# Fitting a minibinder to the toxin Doc

How can a small protein cover a patch of hydrocarbon while accommodating the charges around it? This site on the toxin Doc, from a bacterium of the Terrabacteria group, mixes valines, isoleucines and a tryptophan with arginines, lysines and glutamates. Burying nonpolar surface is generally favorable, but taking a charge out of water is costly unless it finds a partner.

All structures and binding effects here are computed, not measured, and may be mistaken.

The target: MIYYPDLDITLKIYRKVINETGGSYGIRDLGLLEAALARPRATFDGNDLYPTLFAKAAVLAESIAKNHPFIDGNKRMAVVLASIFLERNGYRCSAMQKEWVKFGVELAESKLDLNKIIQWFHLHCQPL

The starting design, a 66-residue minibinder: MTIEEKVLELLRKRFGGDYGILFVVAASIMLPEKNFRKFLEKALEKLENGEEPDLSADFAEFLYLR

A model of the two together, with the target as the first chain:
Amino acid sequence: MIYYPDLDITLKIYRKVINETGGSYGIRDLGLLEAALARPRATFDGNDLYPTLFAKAAVLAESIAKNHPFIDGNKRMAVVLASIFLERNGYRCSAMQKEWVKFGVELAESKLDLNKIIQWFHLHCQPL
Amino acid sequence: MTIEEKVLELLRKRFGGDYGILFVVAASIMLPEKNFRKFLEKALEKLENGEEPDLSADFAEFLYLR
Repeated sequence: MIYYPDLDITLKIYRKVINETGGSYGIRDLGLLEAALARPRATFDGNDLYPTLFAKAAVLAESIAKNHPFIDGNKRMAVVLASIFLERNGYRCSAMQKEWVKFGVELAESKLDLNKIIQWFHLHCQPL
Repeated sequence: MTIEEKVLELLRKRFGGDYGILFVVAASIMLPEKNFRKFLEKALEKLENGEEPDLSADFAEFLYLR
């Protein structure tokens, strides 16, 4: 059974991100946030559009980074929430600071297609 | 094992759940490299000594360090 963050848990994570590392707490667009949280479970014609944990993490990160559902902290939340998703599903994620920064920036600037986001998580997240 | 990996492991063990990865990722993104290294070194020292780090206060200190 795959763990999926719901809205309540996501907002608790968001509050911690802002409280611990700064910024202005706020939801800019709740509908876009709910859509981002739903995207990993999306199906077409009865089949998962994102069948692997890494594809699911990638679309979660991409949706938050590109659609900005939060007032502040969208870059941080995109990377944090996708990493937590993978860690709750049996992976350990680790990278050097420069790699976290580069990934966050490229994701926020829409410079990574979905396959590259998947590859990044695959490289940096190993099974427990 | 890198210092980031050590801090993550100890934070996961001490606080459980998502807090370790949340904080390391968010701090990585927000702090200059020099200040992040000092932040991790301080956190590691406290964790290895069995002390409770105040990660929010330490982050704020290193955010404003020149």

The binder lays its second helix across the site, with its other three helices reaching the margins. Edits always refer to binder residues. Each design is made from, and compared with, the best one so far, called the incumbent.

## L8->A

What follows from shortening this leucine in the first helix? Predicted affinity is essentially unchanged, and the incumbent stays. L8 only grazes the target's C93, and alanine makes no lasting contact, while the binder's E5 settles against target S94. So marginal a contact seems to offer little to lose.

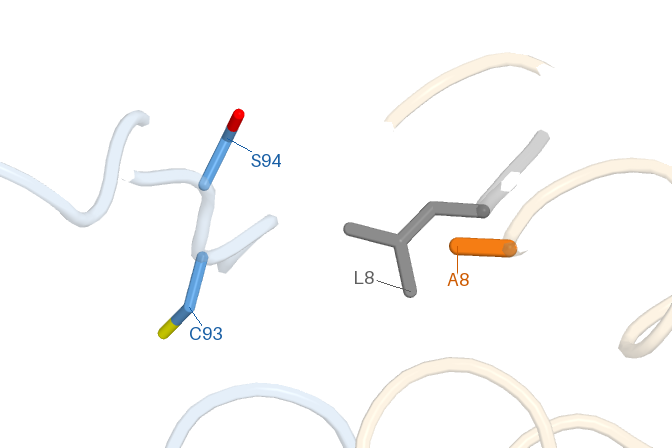
L8->A beside target C93 and S94, with the old side chain in gray, the new one in orange and target residues in blue. In every panel, a dashed line is a polar contact in that particular model; the text follows the consensus of the predictions, so the two can differ.

## E33->D

Does a shorter acid in the third helix make a difference? There is no appreciable predicted gain or loss, so the edit is set aside. Glutamate and aspartate both merely brush the target's Q97. With the charge preserved, the missing methylene probably matters little.

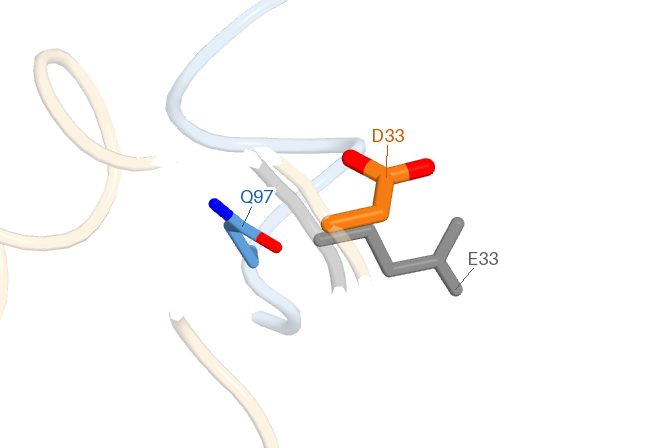
E33->D near target Q97.

## D18->Y

Can an aromatic ring replace this acid in the second helix? Predicted affinity decreases sharply, and the design is rejected. D18 rests against the target's I84 and forms a salt bridge with its R88, whereas the tyrosine design cannot be placed reliably. Tyrosine is neutral and much bulkier, so either the lost charge pair or crowding could be responsible.

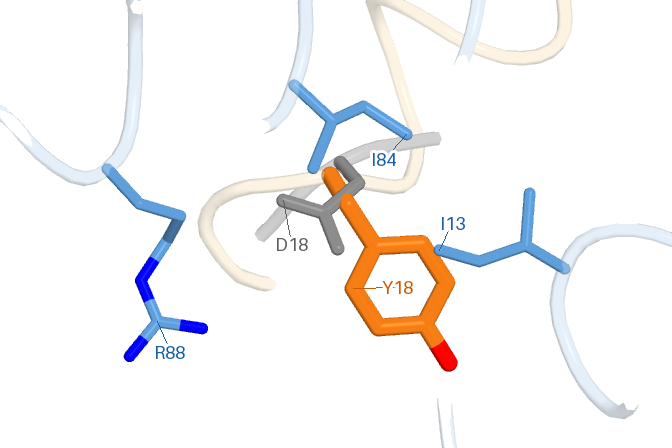
D18->Y with target I13, I84 and R88.

## F23->E

What happens when this phenylalanine in the second helix becomes an acid? The result is a large predicted loss, leaving the incumbent in place. F23 lies against the target's E20, and with glutamate no dependable binding arrangement emerges. A ring can cover the hydrocarbon stem of E20, while a second carboxylate would plausibly repel its tip.

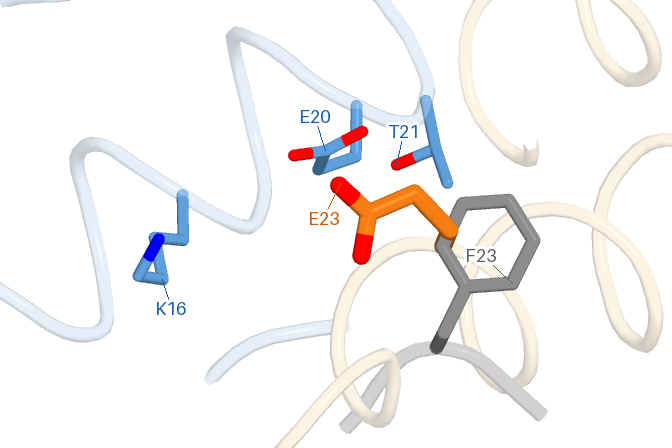
F23->E, laid onto the earlier design's pose, with target K16, E20 and T21.

## R12->M

Will methionine serve for this arginine in the first helix? Predicted affinity decreases steeply, and arginine stays. R12 forms a salt bridge with the target's E87 and leans on its R92, despite their shared positive charge. The methionine design has no trustworthy placement. Methionine is also long and flexible but uncharged, which suggests that pairing with E87 outweighs any repulsion from R92.

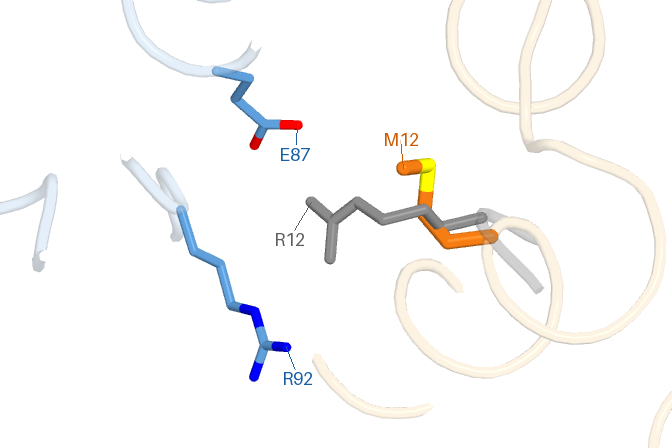
R12->M, superimposed on the earlier design's pose, with target E87 and R92.

## V25->N

How does an amide fare midway along the second helix? It brings a large predicted loss and is discarded. V25 nestles among the target's V79, V80 and W100, and the asparagine design leaves the docking uncertain. These nonpolar neighbors suit valine, but probably offer an amide little in exchange for the water it must shed.

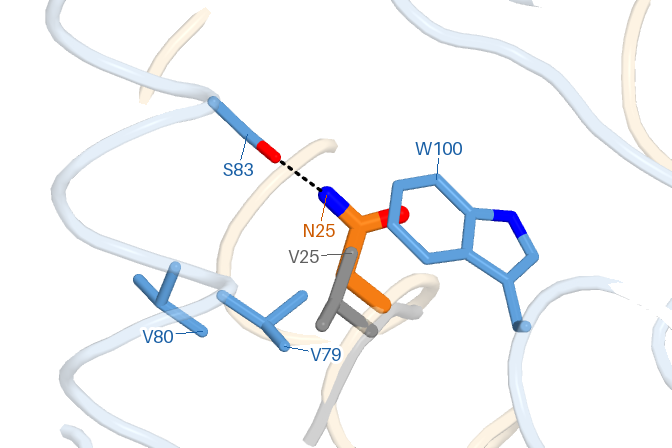
V25->N among target V79, V80, S83 and W100.

## F36->D

Can aspartate stand in for this ring in the third helix? Predicted affinity decreases greatly, so the incumbent holds. F36 lies against the target's Q97, while the aspartate design yields no credible complex. A short, charged side chain is a poor substitute for a broad nonpolar face, and the edit may also disturb the binder's own fold.

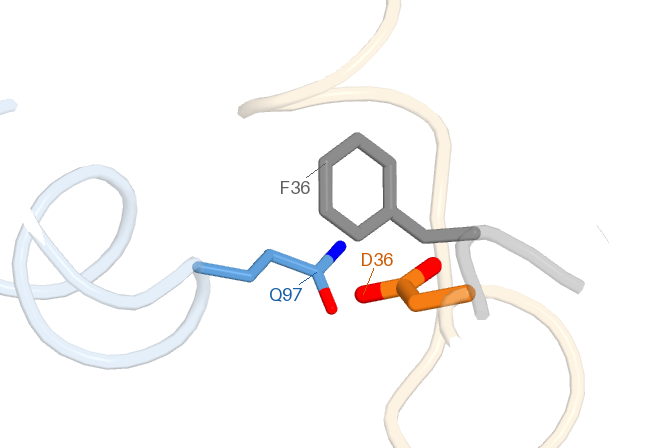
F36->D, overlaid on the earlier design's pose, beside target Q97.

## I21->Y

What does a larger side chain do at this position in the second helix? It produces a clear predicted loss and is dropped. I21 fits against the target's E87, C93 and W100. With tyrosine the binder docks differently, and Y21 meets target T21 instead. The ring is probably too big for the space that isoleucine occupies.

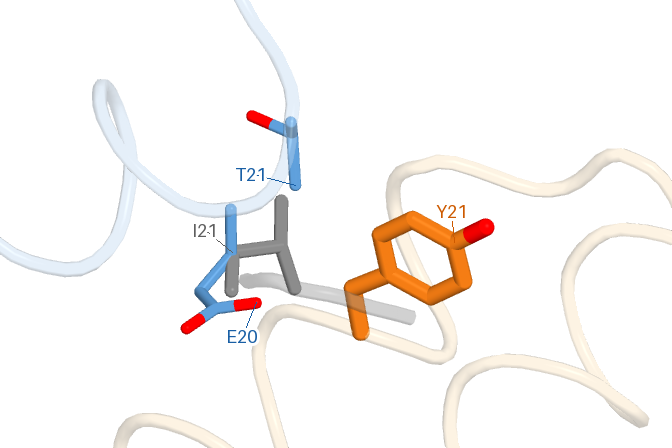
I21->Y, with the old binder laid onto the new pose, near target E20 and T21.

## F59->M

What if a flexible chain replaces this ring in the fourth helix? Predicted affinity holds about level, and the incumbent remains. Methionine covers the target's T21 as phenylalanine does, although the binder's Y19 no longer rests on target E20. Aromaticity itself appears unnecessary here.

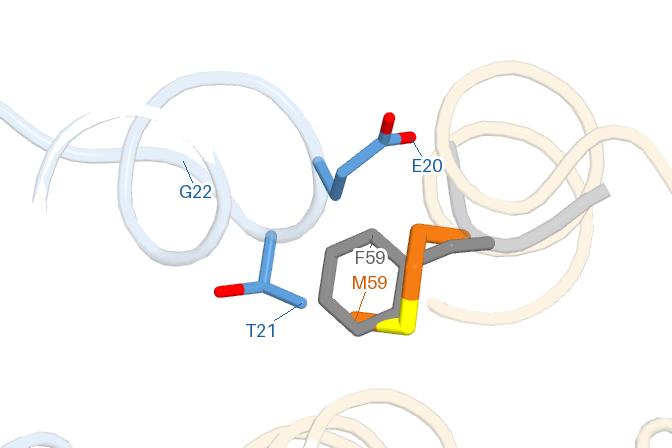
F59->M with target E20, T21 and G22.

## F59->S

And if the same position becomes serine? A large predicted loss rules this design out. Where phenylalanine and methionine both reach the target's T21, serine gives no reliable model of the complex. The position seems to need some nonpolar bulk, either to cover T21 or to support the binder's helices.

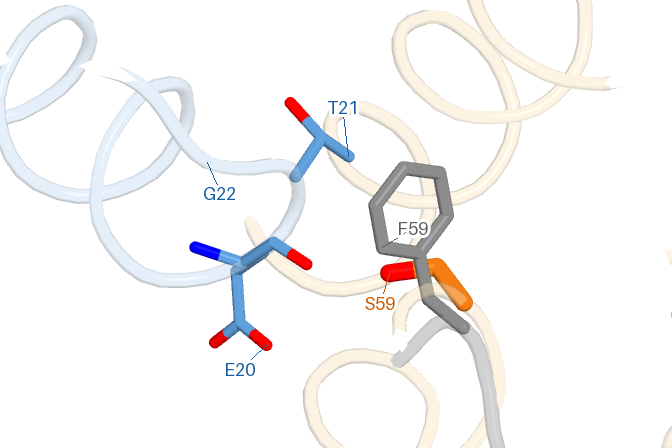
F59->S, placed on the earlier design's pose, with target E20, T21 and G22.

## I29->F

What comes of an aromatic ring near the end of the second helix? Predicted affinity increases greatly, and this design becomes the incumbent. I29 touches the target's R76 and V79. F29 keeps both and extends to target K75, W100, V101 and G104. It appears to fill a recess that isoleucine leaves partly empty, lined by nonpolar side chains and the stems of basic ones, with glycine leaving room for a ring.

Elsewhere, the binder's E4 and L8 come to rest on target M96 and S94 respectively, while its Y19 loses its packing against target E20.

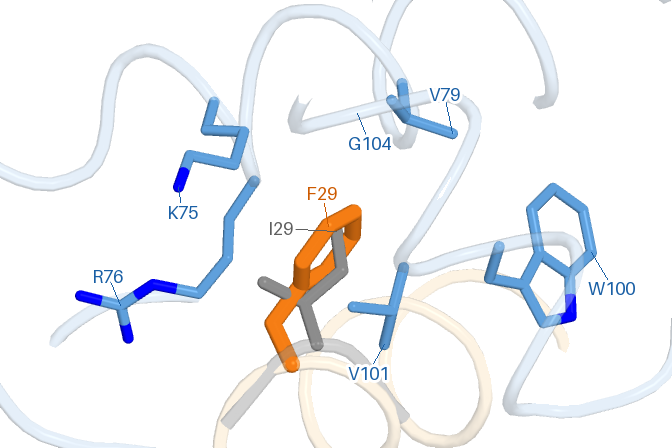
I29->F among target K75, R76, V79, W100, V101 and G104.

## G17->I + D18->E + S56->A

How do two edits early in the second helix combine with one in the fourth? They give a clear predicted loss, and none is kept. G17 has no lasting contact, whereas I17 lies along the target's E87 and R88. E18 preserves the contact with target I84 and the salt bridge to R88. S56 hydrogen-bonds to target E20, and A56 does so through its backbone while resting against it.

The binder's I21 also gains contact with target S83 and I84. These contacts do not explain the loss, and no single edit can be blamed.

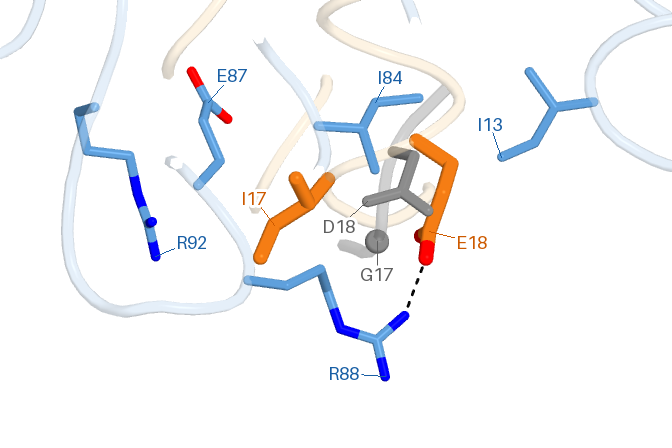
G17->I and D18->E with target I13, I84, E87, R88 and R92.

## G17->I + F59->V + L63->R

What does the same isoleucine do alongside two other edits in the fourth helix? Predicted affinity clearly increases, and the new incumbent carries all three forward along with F29. I17 again covers the target's E87 and R88, probably along their hydrocarbon stems. V59 only skims target E20 and T21, but unlike serine it remains nonpolar. Neither leucine nor arginine at position 63 makes lasting contact.

The binder's E4 trades its packing against target M96 for hydrogen bonds to W100 and the backbone of A95, and its E5 hydrogen-bonds to target S94. Its I21 leaves target C93 and W100. I17 is a plausible contributor, but the gain belongs to the combination.

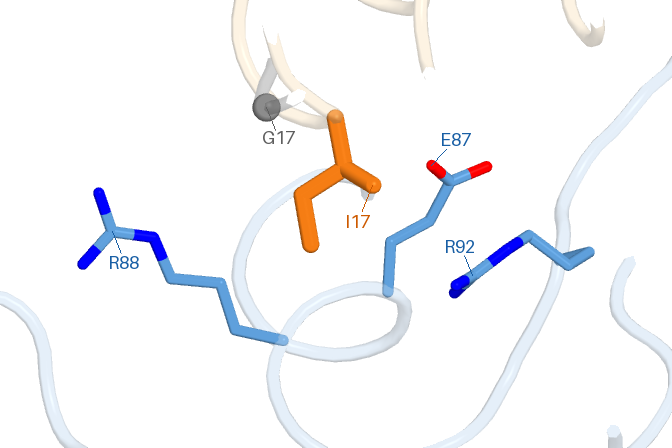
G17->I beside target E87, R88 and R92.

## L8->I + L22->V + E33->R

What is the effect of two nonpolar swaps and a charge reversal, spread over the first three helices? The predicted loss is large, and the incumbent stands. L8 now rests on the target's S94, but I8 only brushes R92 and C93. V22 keeps leucine's contacts with target K16 and V17. R33 exchanges a faint touch on target Q97 for a place near the like-charged K98.

The binder's R12 also loses a hydrogen bond to the backbone of target C93, and its L55 leaves target T21. Repulsion and looser packing may both contribute, but the edits cannot be separated.

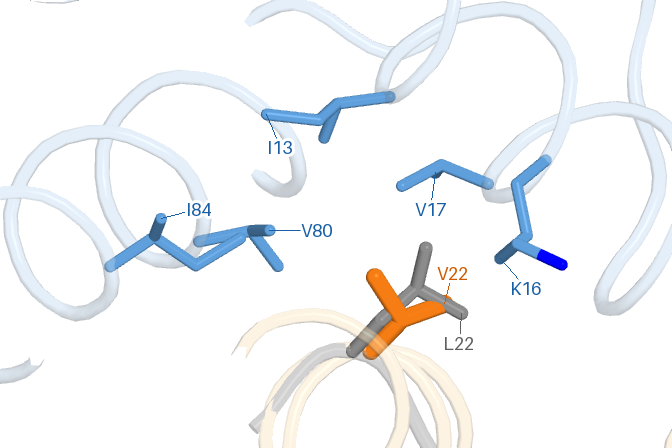
L22->V with target I13, K16, V17, V80 and I84.

## I17->D

How does an acid behave at the start of the second helix? Predicted affinity decreases sharply, so isoleucine stays. D17 forms a salt bridge with the target's R92 but gives up the packing along E87 and R88. The binder's I21 shifts from target V80 toward C93 and W100, its E5 loses the hydrogen bond to S94, and its M30 leaves R76. The new charge pair apparently cannot repay these changes, and a carboxylate near target E87 may carry its own penalty.

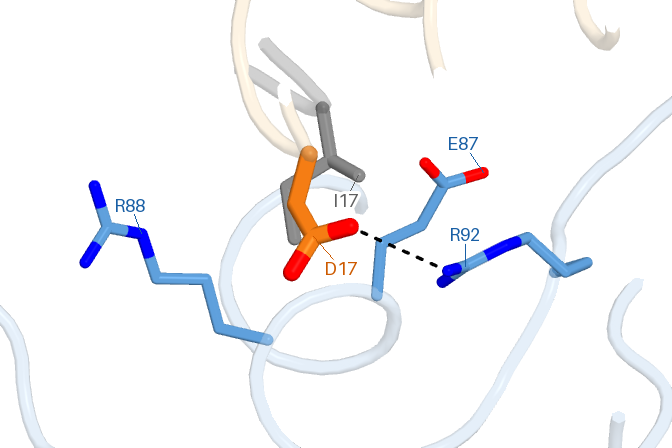
I17->D with target E87, R88 and R92.

## L22->V + A27->T + L31->Y

What happens with two beta-branched residues in the second helix and a tyrosine in the following loop? Together they cause a large predicted loss and are rejected. V22 still meets the target's K16 and V17. A27 grazes target T21 and Q97, and T27 only T21. Y31 retains leucine's backbone hydrogen bond to Q97.

Farther away, the binder's E4 loses its hydrogen bonds and its L8 leaves target S94. The local contacts explain little, though valine and threonine generally favor helices less than leucine and alanine do. L22->V now appears in two large predicted losses, but never alone.

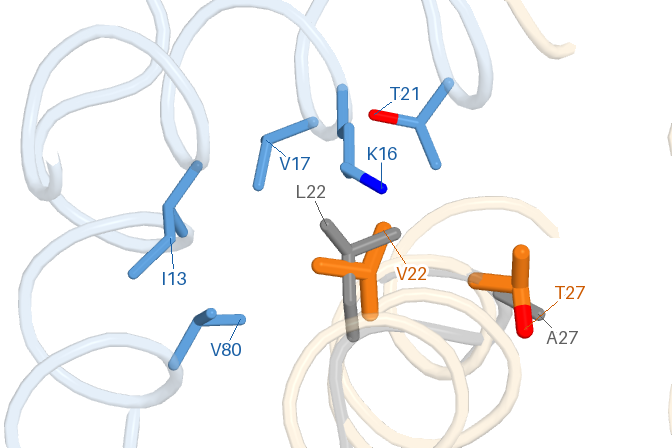
L22->V and A27->T with target I13, K16, V17, T21 and V80.

## S28->P

Can proline take this serine's place in the second helix? Predicted affinity decreases greatly, and the edit is discarded. Like serine, P28 lies against the target's Q97 and W100, with a backbone hydrogen bond to Q97. However, the binder's E4 loses its hydrogen bonds to target A95 and W100, and its L8 slides from target S94 to R92. Proline lacks the backbone NH that a helix uses, so strain may be shifting the interface even though the nearest contacts survive.

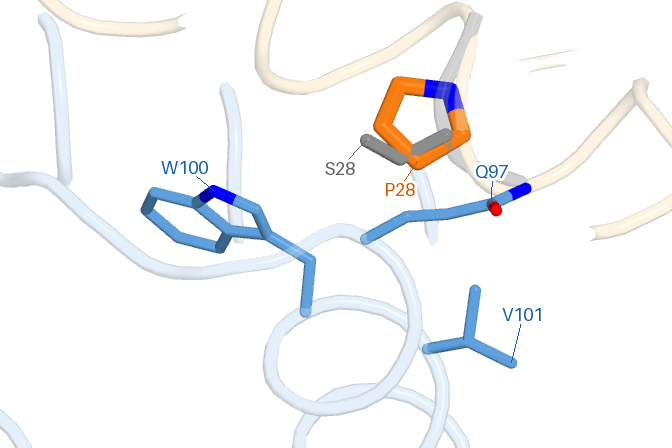
S28->P beside target Q97, W100 and V101.

## I17->G + F29->I + E48->K

What results from restoring two starting residues while reversing a charge in the third helix? There is a clear predicted loss, and the incumbent is retained. G17 scarcely reaches the target's E87, and I29 keeps only target R76 from the recess that phenylalanine fills. Position 48 has no lasting contact with either charge. Hydrogen bonds from the binder's E4 to target A95 and from its E5 to target S94 also disappear. The outcome agrees with the earlier predicted gain from I29->F alone, though this design cannot apportion the loss.

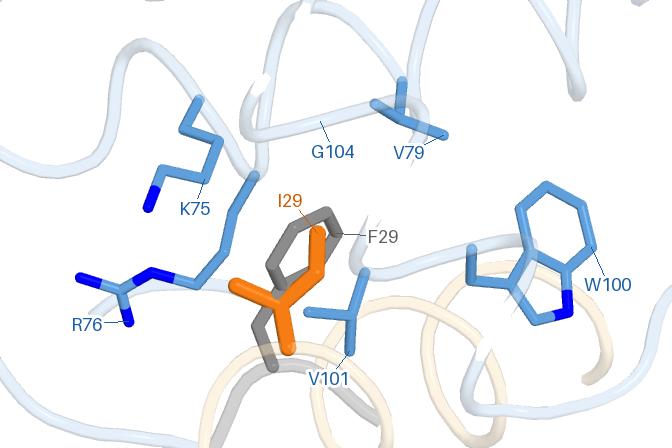
F29->I among target K75, R76, V79, W100, V101 and G104.

## E4->V + E5->N + F36->Q

How does the binder respond to replacing two acids in the first helix and a ring in the third? Predicted affinity decreases steeply, and these edits are not adopted. V4 cannot make glutamate's side-chain hydrogen bonds to the target's W100 and A95 backbone, and only skims A95, M96 and Q97. N5 preserves the hydrogen bond to target S94, and Q36 still lies against Q97.

The binder's S28 loses its backbone hydrogen bond to Q97, and both S28 and F29 lose contact with target W100. This whole side of the interface seems to loosen, with no one edit isolated as the cause.

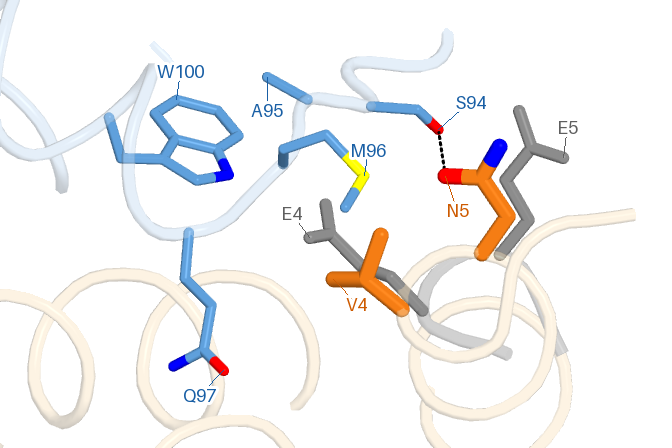
E4->V and E5->N with target S94, A95, M96, Q97 and W100.

## The final design

The best design carries G17->I + I29->F + F59->V + L63->R. It shows a large predicted gain over the start, and its interface is modelled with confidence.

Its sequence: MTIEEKVLELLRKRFGIDYGILFVVAASFMLPEKNFRKFLEKALEKLENGEEPDLSADVAEFRYLR

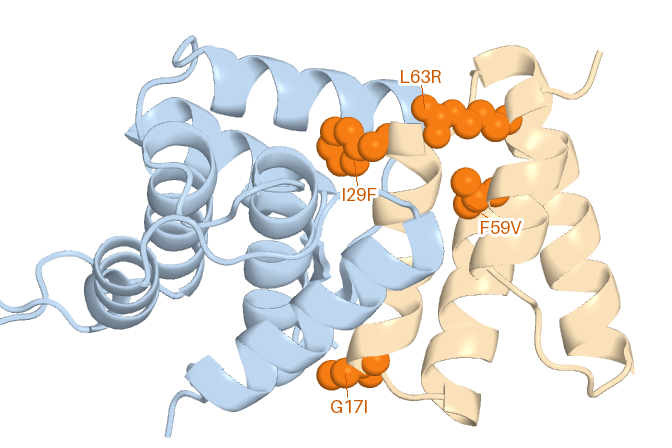
The whole final complex, with the target in pale blue, the binder in pale orange and the side chains that differ from the start as orange spheres.

## What this target wants from a binder

The predictions favor a helix with a well-fitted nonpolar face. The best-supported improvement is phenylalanine at binder position 29, in the recess formed by target K75, R76, V79, W100, V101 and G104. Beside it, position 25 suits valine against target V79, V80 and W100, and position 21 prefers isoleucine to tyrosine. Isoleucine at 17 fits along target E87 and R88, although its benefit is never isolated. The predictions also favor keeping phenylalanine at 23 and 36, and a nonpolar residue at 59.

Around this core, they favor specific polar partners: binder R12 for target E87, and binder D18 for target R88. The binder's E4 and E5 hydrogen-bond to the target's S94, A95 and W100, and its backbone at 28 and 31 engages target Q97, though the separate value of these bonds is untested.

The predictions disfavor acids at binder positions 17, 23 and 36, asparagine at 25, serine at 59, proline at 28, methionine at 12 and tyrosine at 18 or 21. They favor filling available nonpolar space while preserving the existing charge pairs and the helix that presents them.